Edits to a minibinder against a Rhodococcus cupin domain-containing protein

The target is a cupin domain-containing protein from Rhodococcus.

Target sequence: MAWSTDPAQPVSVTGDDPAPGVPSLLPAVGETRLIILTLPPDSTMAEPTFDGPGYVAEQLAHSPGLAETFEPNGMHRTPTIDYTLVLDGDVTLELDNEVTTDLHPGDLVVQNATRHAWRNRSGRTVTLAAILIGTKQEN

Starting binder, 73 residues: RSRIIFADEDEDGNPFVLVLDRDDDEVRVVFSFDENTDERSVIRQVVRILRRNGISPETIRRAIRQVREAFRQ

In silico complex, binder last:
């Protein structure tokens, strides 16, 4: 996580890095998170020697609150609006019902709390920048 | 060149992707549906997004046509 704001406090420019003090990458209502996502190729995660449990454990340690939202198939849904910019590489956005679109560097995705996955079919690392904005959860 | 892509759901929870290429005033609607999907629900949400983003009425009509043609299958 690269940056965060707290809606219970006035937003100001102080020069201090707030990221170390944040316990969860999932923003509460009105909070924001700036996250740089690095996606290995899907083929890497499909290898018989890939340490799936080790990968999950690492995600839980480094992406608390957010990692827990992921299903085993890579799909997740969060109570957020996300602004996601493709910084490098080509990636496929997948929603439910096989709704997909291919994305390229410079594309900006506005994710309105859908259940989705990022599929890296390119054979190389993909880099995304995501701004997560906490929304009111629907029960 | 950059595009804005909306990943959203209509009022009934049907997912869709709306791809806007503002340089070319082009729009593409990507969605899937079944016999219970309400065409008008999808159209309402698509139009709401496009109007909010200042898309021309001509382009909005093209997006509506894309949805209607898919339902005629």
């Amino acid at each position: 996580m690269a940056w965060s704001t707290d809606p219970a406090q006035p937003v100001s420019v102080t020069g201090d890095d707030p990221a170390p003090g944040v316990p969860s990458l999932l923003p509460a209502v009105g909070e924001t998170r700036l996250i740089i996502l690095t996606l290995p190729p899907d083929s890497t995660m499909a290898e018989p020697t890939f340490d799936g449990p080790g990968y999950v454990a690492e995600q839980l340690a480094h992406s608390p609150g957010l990692a827990e939202t992921f299903e085993p198939n890579g799909m997740h849904r969060t109570p957020t609006i996300d602004y996601t910019l493709v910084l490098d590489g080509d990636v496929t956005l997948e929603l439910d019902n096989e709704v997909t679109t291919d994305l390229h560097p410079g594309d900006l995705v506005v994710q309105n709390a859908t259940r989705h996955a990022w599929r890296n079919r390119s054979g190389r690392t993909v880099t995304l920048a995501a701004i997560l904005i906490g929304t009111k959860q629907e029960n | 060149r950059s595009r804005i892509i909306f990943a959203d759901e209509d009022e009934d929870g049907n997912p869709f992707v709306l791809v806007l290429d503002r340089d070319d005033d082009e729009v593409r609607v990507v969605f899937s549906f079944d016999e219970n999907t309400d065409e008008r629900s999808v159209i309402r949400q698509v139009v709401r997004i496009l109007r909010r983003n200042g898309i021309s009425p001509e382009t909005i009509r093209r997006a509506i046509r894309q949805v209607r043609e898919a339902f005629r299958q």

All structures and binding outcomes described here are computational predictions, and none has been measured.

The first variant carries Val30Ile and is predicted to be neutral. Val30, on the binder's third strand, only grazes the target's Val99 and Thr100. Isoleucine extends that light touch to Thr101 without settling firmly against any of them. The starting design remains the parent.

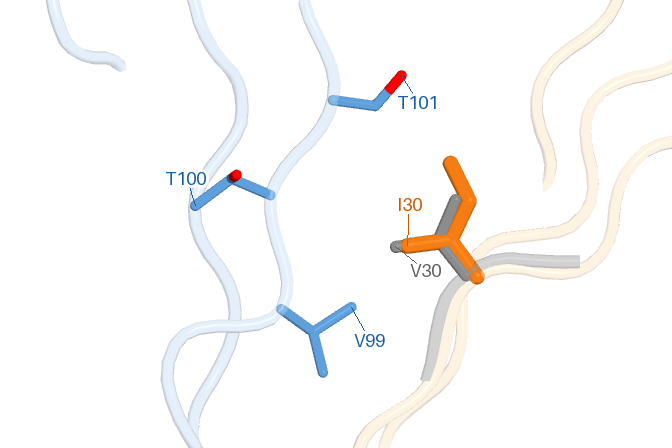
Val30Ile beside the target's Val99, Thr100 and Thr101, with the old side chain in gray, the new one in orange and target residues in blue. Each close-up shows one of several predicted models, with close polar atoms joined by dashes; the description keeps to bonds found in a majority of the models.

With Ile5Leu/Arg28Leu, the modelled interface is about level with the parent's. Ile5, on the binder's first strand, lies against the target's Leu103, Asp107 and Val109, and its backbone hydrogen-bonds to those of Leu108 and Val110, as between neighbouring strands of a sheet. Leucine, a hydrophobic residue of the same size, keeps all of this and also meets Thr101. On the third strand, replacing Arg28 removes a faint contact with that same threonine. Neither edit is kept.

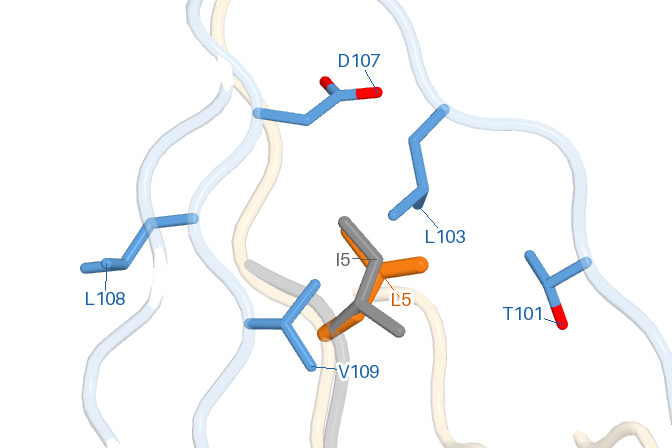
Ile5Leu among the target's Thr101, Leu103, Asp107, Leu108 and Val109.

Asp25Gln leaves the modelled interface essentially unchanged. The edit removes a negative charge from the binder's third strand, but neither side chain makes lasting contact with the target. The parent stands.

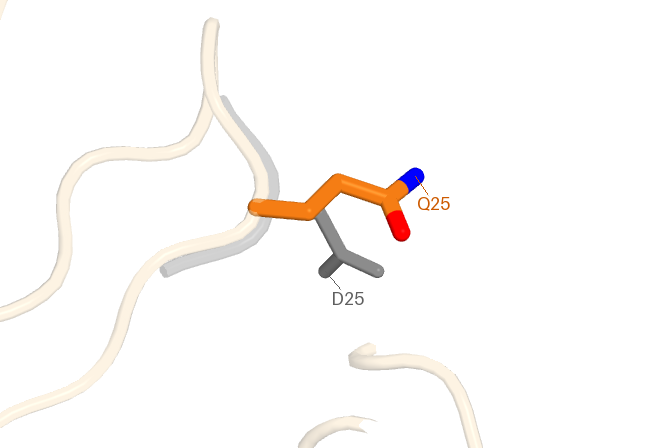
Asp25Gln, with no target residue near enough to be drawn.

Phe31Leu is also predicted to be neutral. This binder loop residue just brushes the target's Val99, as either phenylalanine or leucine, so the aromatic ring seems to offer the interface nothing special. The edit is not retained.

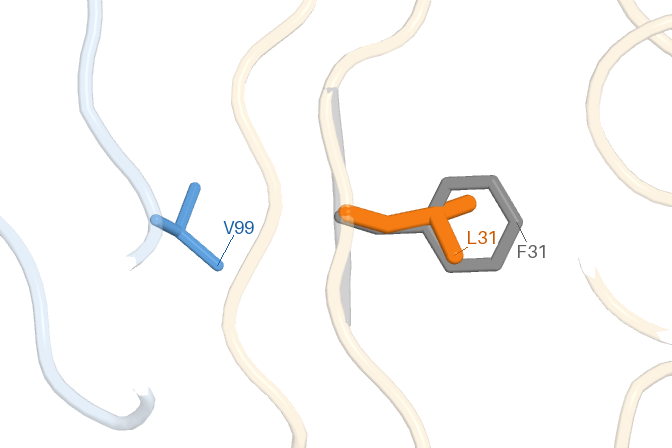
Phe31Leu next to the target's Val99.

Under Pro15Leu/Val17Ala, the modelled interface deteriorates. Both positions are on the binder's second strand. Pro15 rests against the target's Leu95, Asp96 and Asn97, and leucine there trades Asn97 for Thr114. Val17 covers the target's Leu95, Val99 and Thr101, which the short alanine can hardly reach. Lost hydrophobic packing at position 17 is a plausible cause, though this variant cannot separate the two edits. Both are dropped.

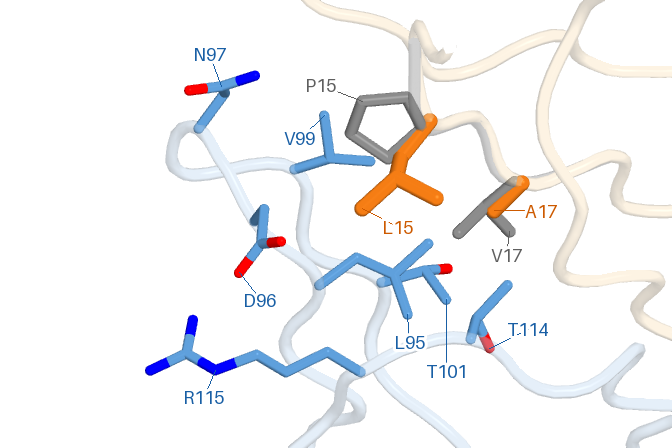
Pro15Leu/Val17Ala with the target's Leu95, Asp96, Asn97, Val99, Thr101, Thr114 and Arg115.

Ala7Met is predicted to be deleterious. Ala7, on the binder's first strand, sets its methyl group against the target's Leu95 and Gln111 while its backbone hydrogen-bonds to Val110 and Asn112. Methionine preserves these interactions and reaches on to Leu93, Val109, Thr114 and His116. The added contacts bring no benefit, which suggests that a long side chain crowds a spot where the paired strands lie close together. Alanine stays.

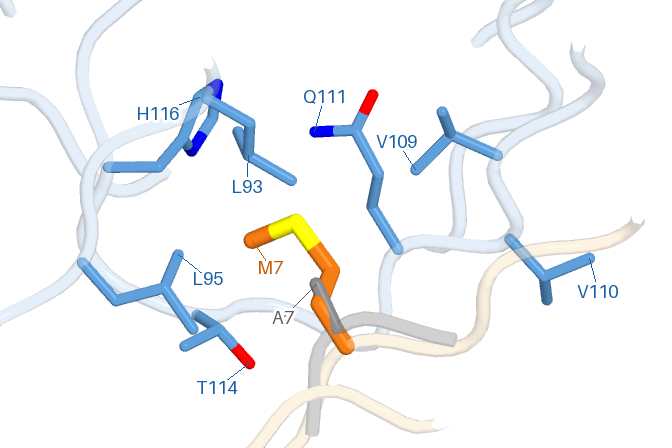
Ala7Met amid the target's Leu93, Leu95, Val109, Val110, Gln111, Thr114 and His116.

The modelled interface deteriorates with Phe6Trp/Ser32Ile. On the binder's first strand, Phe6 leans on the target's Val110, and the larger tryptophan finds no further partner. In a binder loop, the small polar Ser32 lies against the target's Asn97, whereas the hydrophobic isoleucine contacts Val99 instead. The extra ring bulk or the lost polar neighbour could be responsible, and the parent is unchanged.

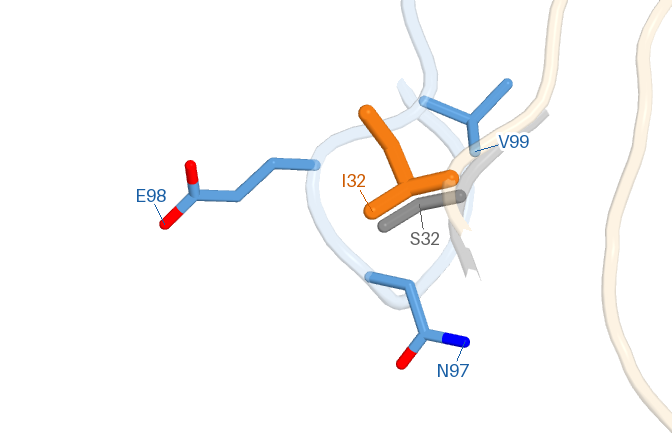
Ser32Ile near the target's Asn97, Glu98 and Val99.

With Ile4Thr/Val17Leu, the modelled interface improves. Position 4, on the binder's first strand, only skims the target's Leu108 and Val110 before and after the edit. At position 17, leucine keeps valine's contacts with the target's Leu95, Val99 and Thr101 and adds Thr100. A longer aliphatic side chain may cover this patch of hydrophobic residues and threonines more fully, which would fit the earlier loss in the variant carrying Ala17. That makes Leu17 the likelier contributor, although neither edit is tested alone. This variant becomes the parent, with both edits carried forward.

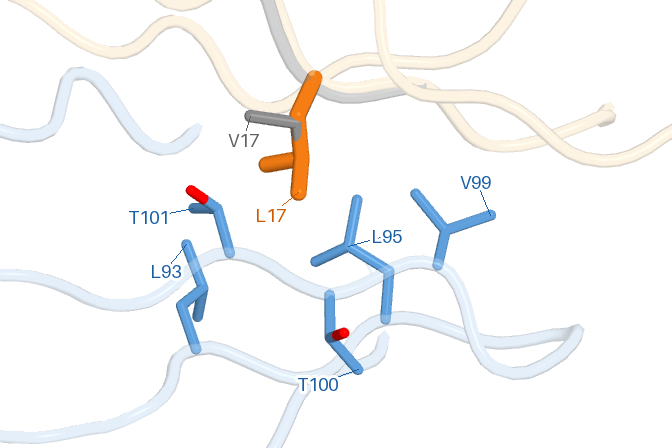
Val17Leu with the target's Leu93, Leu95, Val99, Thr100 and Thr101.

Ala7Leu/Val30Ile is predicted to be strongly deleterious. The binder's Leu7 keeps the backbone pairing with the target's Val110 and Asn112, gains a backbone hydrogen bond to Thr114, and presses on Leu93, Val109 and His116 as well as Leu95 and Gln111. The binder's Val30, which in this parent sits properly against the target's Val99, gives way to an isoleucine in loose contact with Val99, Thr100 and Thr101. Since Val30Ile was neutral in the starting design and Ala7Met was deleterious, suspicion falls on position 7, where a branched leucine may be even harder to accommodate than a flexible methionine. The variant is set aside.

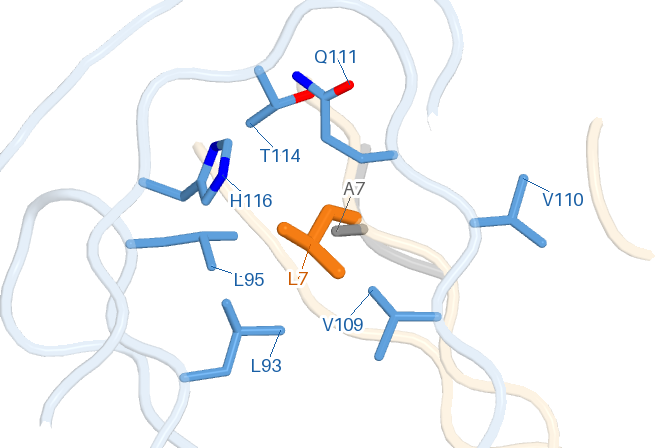
Ala7Leu surrounded by the target's Leu93, Leu95, Val109, Val110, Gln111, Thr114 and His116.

Asp24Thr/Glu26Asp makes no appreciable difference to the modelled interface. These binder positions, in a loop and on the adjoining third strand, have no persistent contact with the target in either form. Neither edit is adopted.

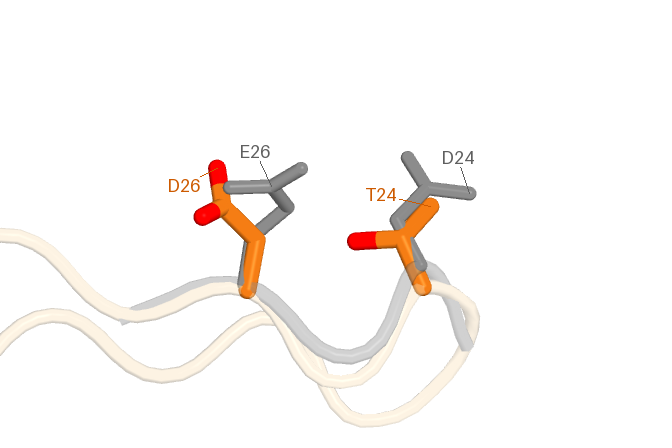
Asp24Thr/Glu26Asp, with no target residue within drawing range.

Val30Ile, now made alone in the parent carrying Thr4 and Leu17, is predicted to be neutral. The binder again exchanges valine's firmer contact with the target's Val99 for a glancing one across Val99, Thr100 and Thr101. This strengthens the inference that Ala7Leu drove the large loss when the two edits came together. Val30 remains.

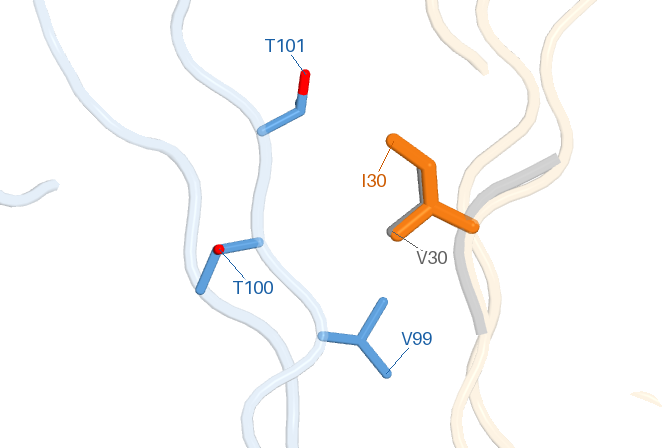
Val30Ile alongside the target's Val99, Thr100 and Thr101.

Pro15Ile causes the modelled interface to deteriorate. The binder's compact proline ring fits against the target's Leu95 and the loop beginning at Asp96 and Asn97, but isoleucine retains only Leu95. Greater hydrophobicity apparently does not make up for a poorer fit beside these polar residues, and the edit is discarded.

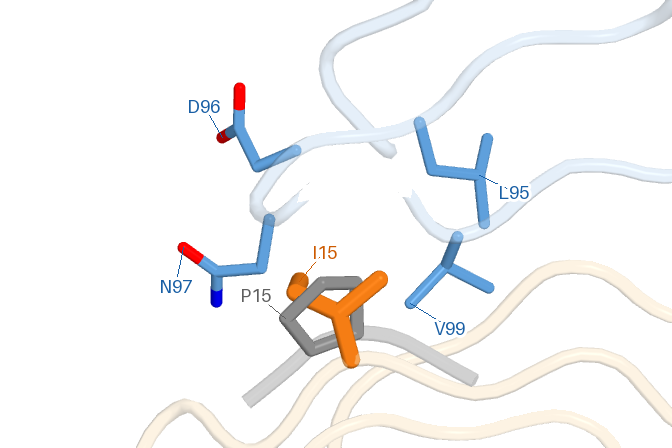
Pro15Ile facing the target's Leu95, Asp96, Asn97 and Val99.

Pro15Val is predicted to be neutral. Valine at this binder position holds on to the target's Leu95 and Asp96 and picks up Val99 in place of Asn97. Neither proline itself nor the Asn97 contact therefore appears essential. Size may matter more, as valine is close to proline in bulk, while the variants with the larger isoleucine and leucine both fared worse, the latter with a second edit present. The parent keeps Pro15.

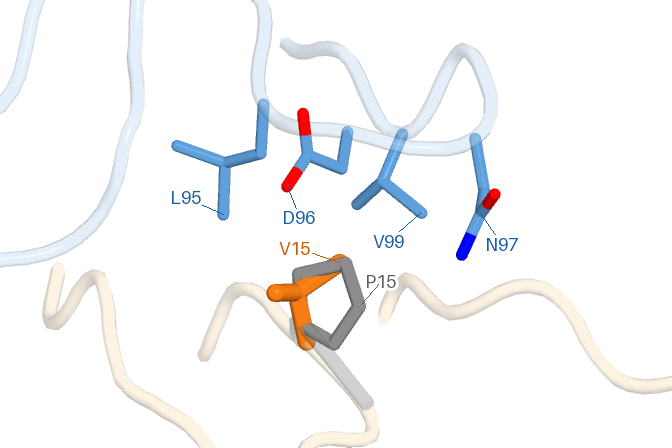
Pro15Val facing the target's Leu95, Asp96, Asn97 and Val99.

With Ile5Val/Phe31Tyr, the modelled interface deteriorates. The binder's Val5 maintains the backbone hydrogen bonds to the target's Leu108 and Val110 and still meets Val109, but it falls short of Leu103 and Asp107. Tyrosine at binder position 31 touches the target's Val99 as lightly as phenylalanine did. The visible loss is thus at position 5, making it the more probable cause. Neither edit goes forward.

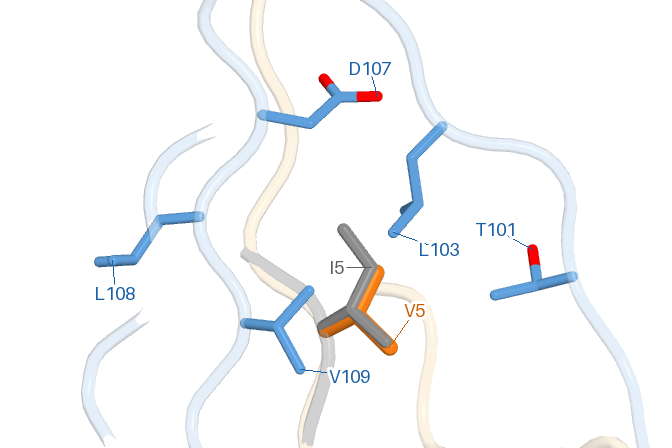
Ile5Val with the target's Thr101, Leu103, Asp107, Leu108 and Val109.

Ile5Val/Phe6Leu is likewise predicted to be deleterious. The binder's Val5 again loses the target's Leu103 and Asp107, this time contacting Thr101 and Val109, with the backbone pairing intact. Leucine at binder position 6 still lies on the target's Val110. The second edit may contribute, but both Val5 variants lose the same contacts and fare worse, while the Leu5 variant kept them and held level. Position 5 seems to need enough length to reach Leu103. The parent is retained.

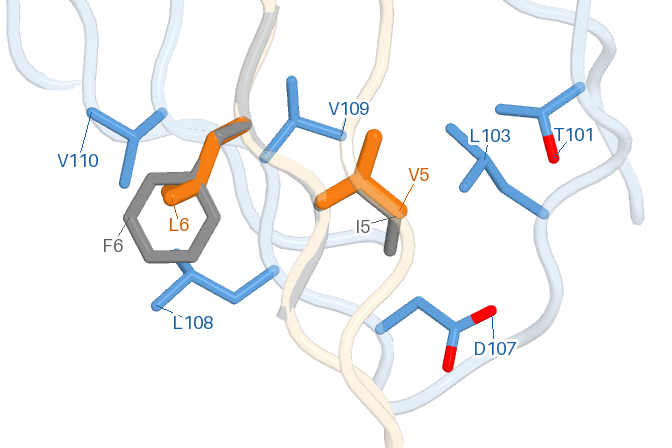
Ile5Val/Phe6Leu against the target's Thr101, Leu103, Asp107, Leu108, Val109 and Val110.

Ile49Val is predicted to be beneficial. The position is in the binder's first helix, and neither isoleucine nor valine has a stable contact with the target. Elsewhere, the binder's Glu9 now comes close to the target's Asp96, a like-charge approach that would ordinarily be unfavorable. The contacts do not explain the gain, and a subtle adjustment of the binder's fold is only a guess. The edit is kept.

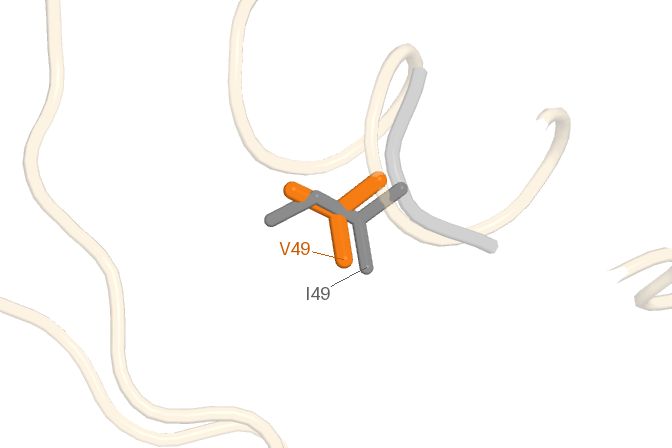
Ile49Val, with no target residue close enough to appear.

The best design overall carries Ile4Thr/Val17Leu/Ile49Val. Its modelled interface improves on that of the starting design and is predicted with confidence.

Final binder sequence: RSRTIFADEDEDGNPFLLVLDRDDDEVRVVFSFDENTDERSVIRQVVRVLRRNGISPETIRRAIRQVREAFRQ

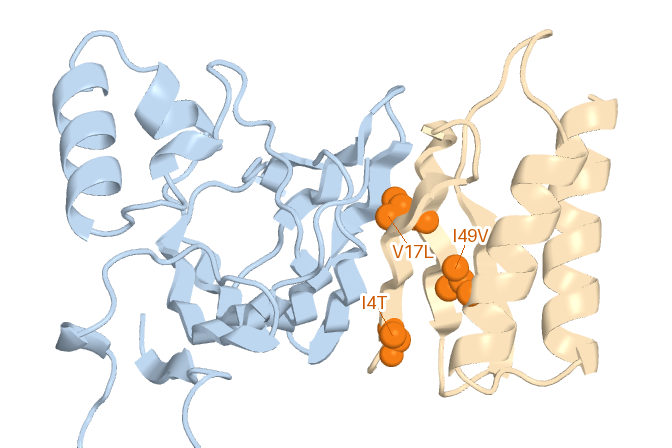
The whole final complex, with the target in pale blue, the binder in pale orange and the side chains that differ from the start as orange spheres.

For this target, the predictions favor a binder strand that pairs with the backbone of the target's Leu108, Val110 and Asn112, here through binder positions 3, 5 and 7. Polar contacts flank that pairing. At one end, the binder's Arg3 forms a salt bridge with the target's Asp107 and hydrogen-bonds to the backbone of Asp102. At the other, the binder's Asp8 hydrogen-bonds to the target's Asn112, and its Glu9 forms a salt bridge with Arg77. These three binder residues were never edited, so their value is inferred from the structure alone.

Between those ends, the models favor hydrophobic side chains of carefully matched size. Binder position 5 suits isoleucine or leucine, long enough to reach the target's Leu103, and position 7 suits the small alanine against Leu95 and Gln111. Phenylalanine at position 6 covers the target's Val110, and neither variant replacing it did as well, though each carried another edit. On the binder's second strand, position 15 favors a compact proline or valine beside the target's Leu95 and Asp96, and position 17 appears best served by leucine across Leu95 and Val99 to Thr101.

The predictions argue against bulk at binder position 7, even when it adds contacts, against isoleucine at 15, and probably against shortening the side chains at 5 or 17. Edits at binder positions 24 to 26, 28, 30 and 31, which touch the target lightly or not at all, brought no predicted gain. Val49 is favored despite lying away from the interface, for reasons that remain unclear.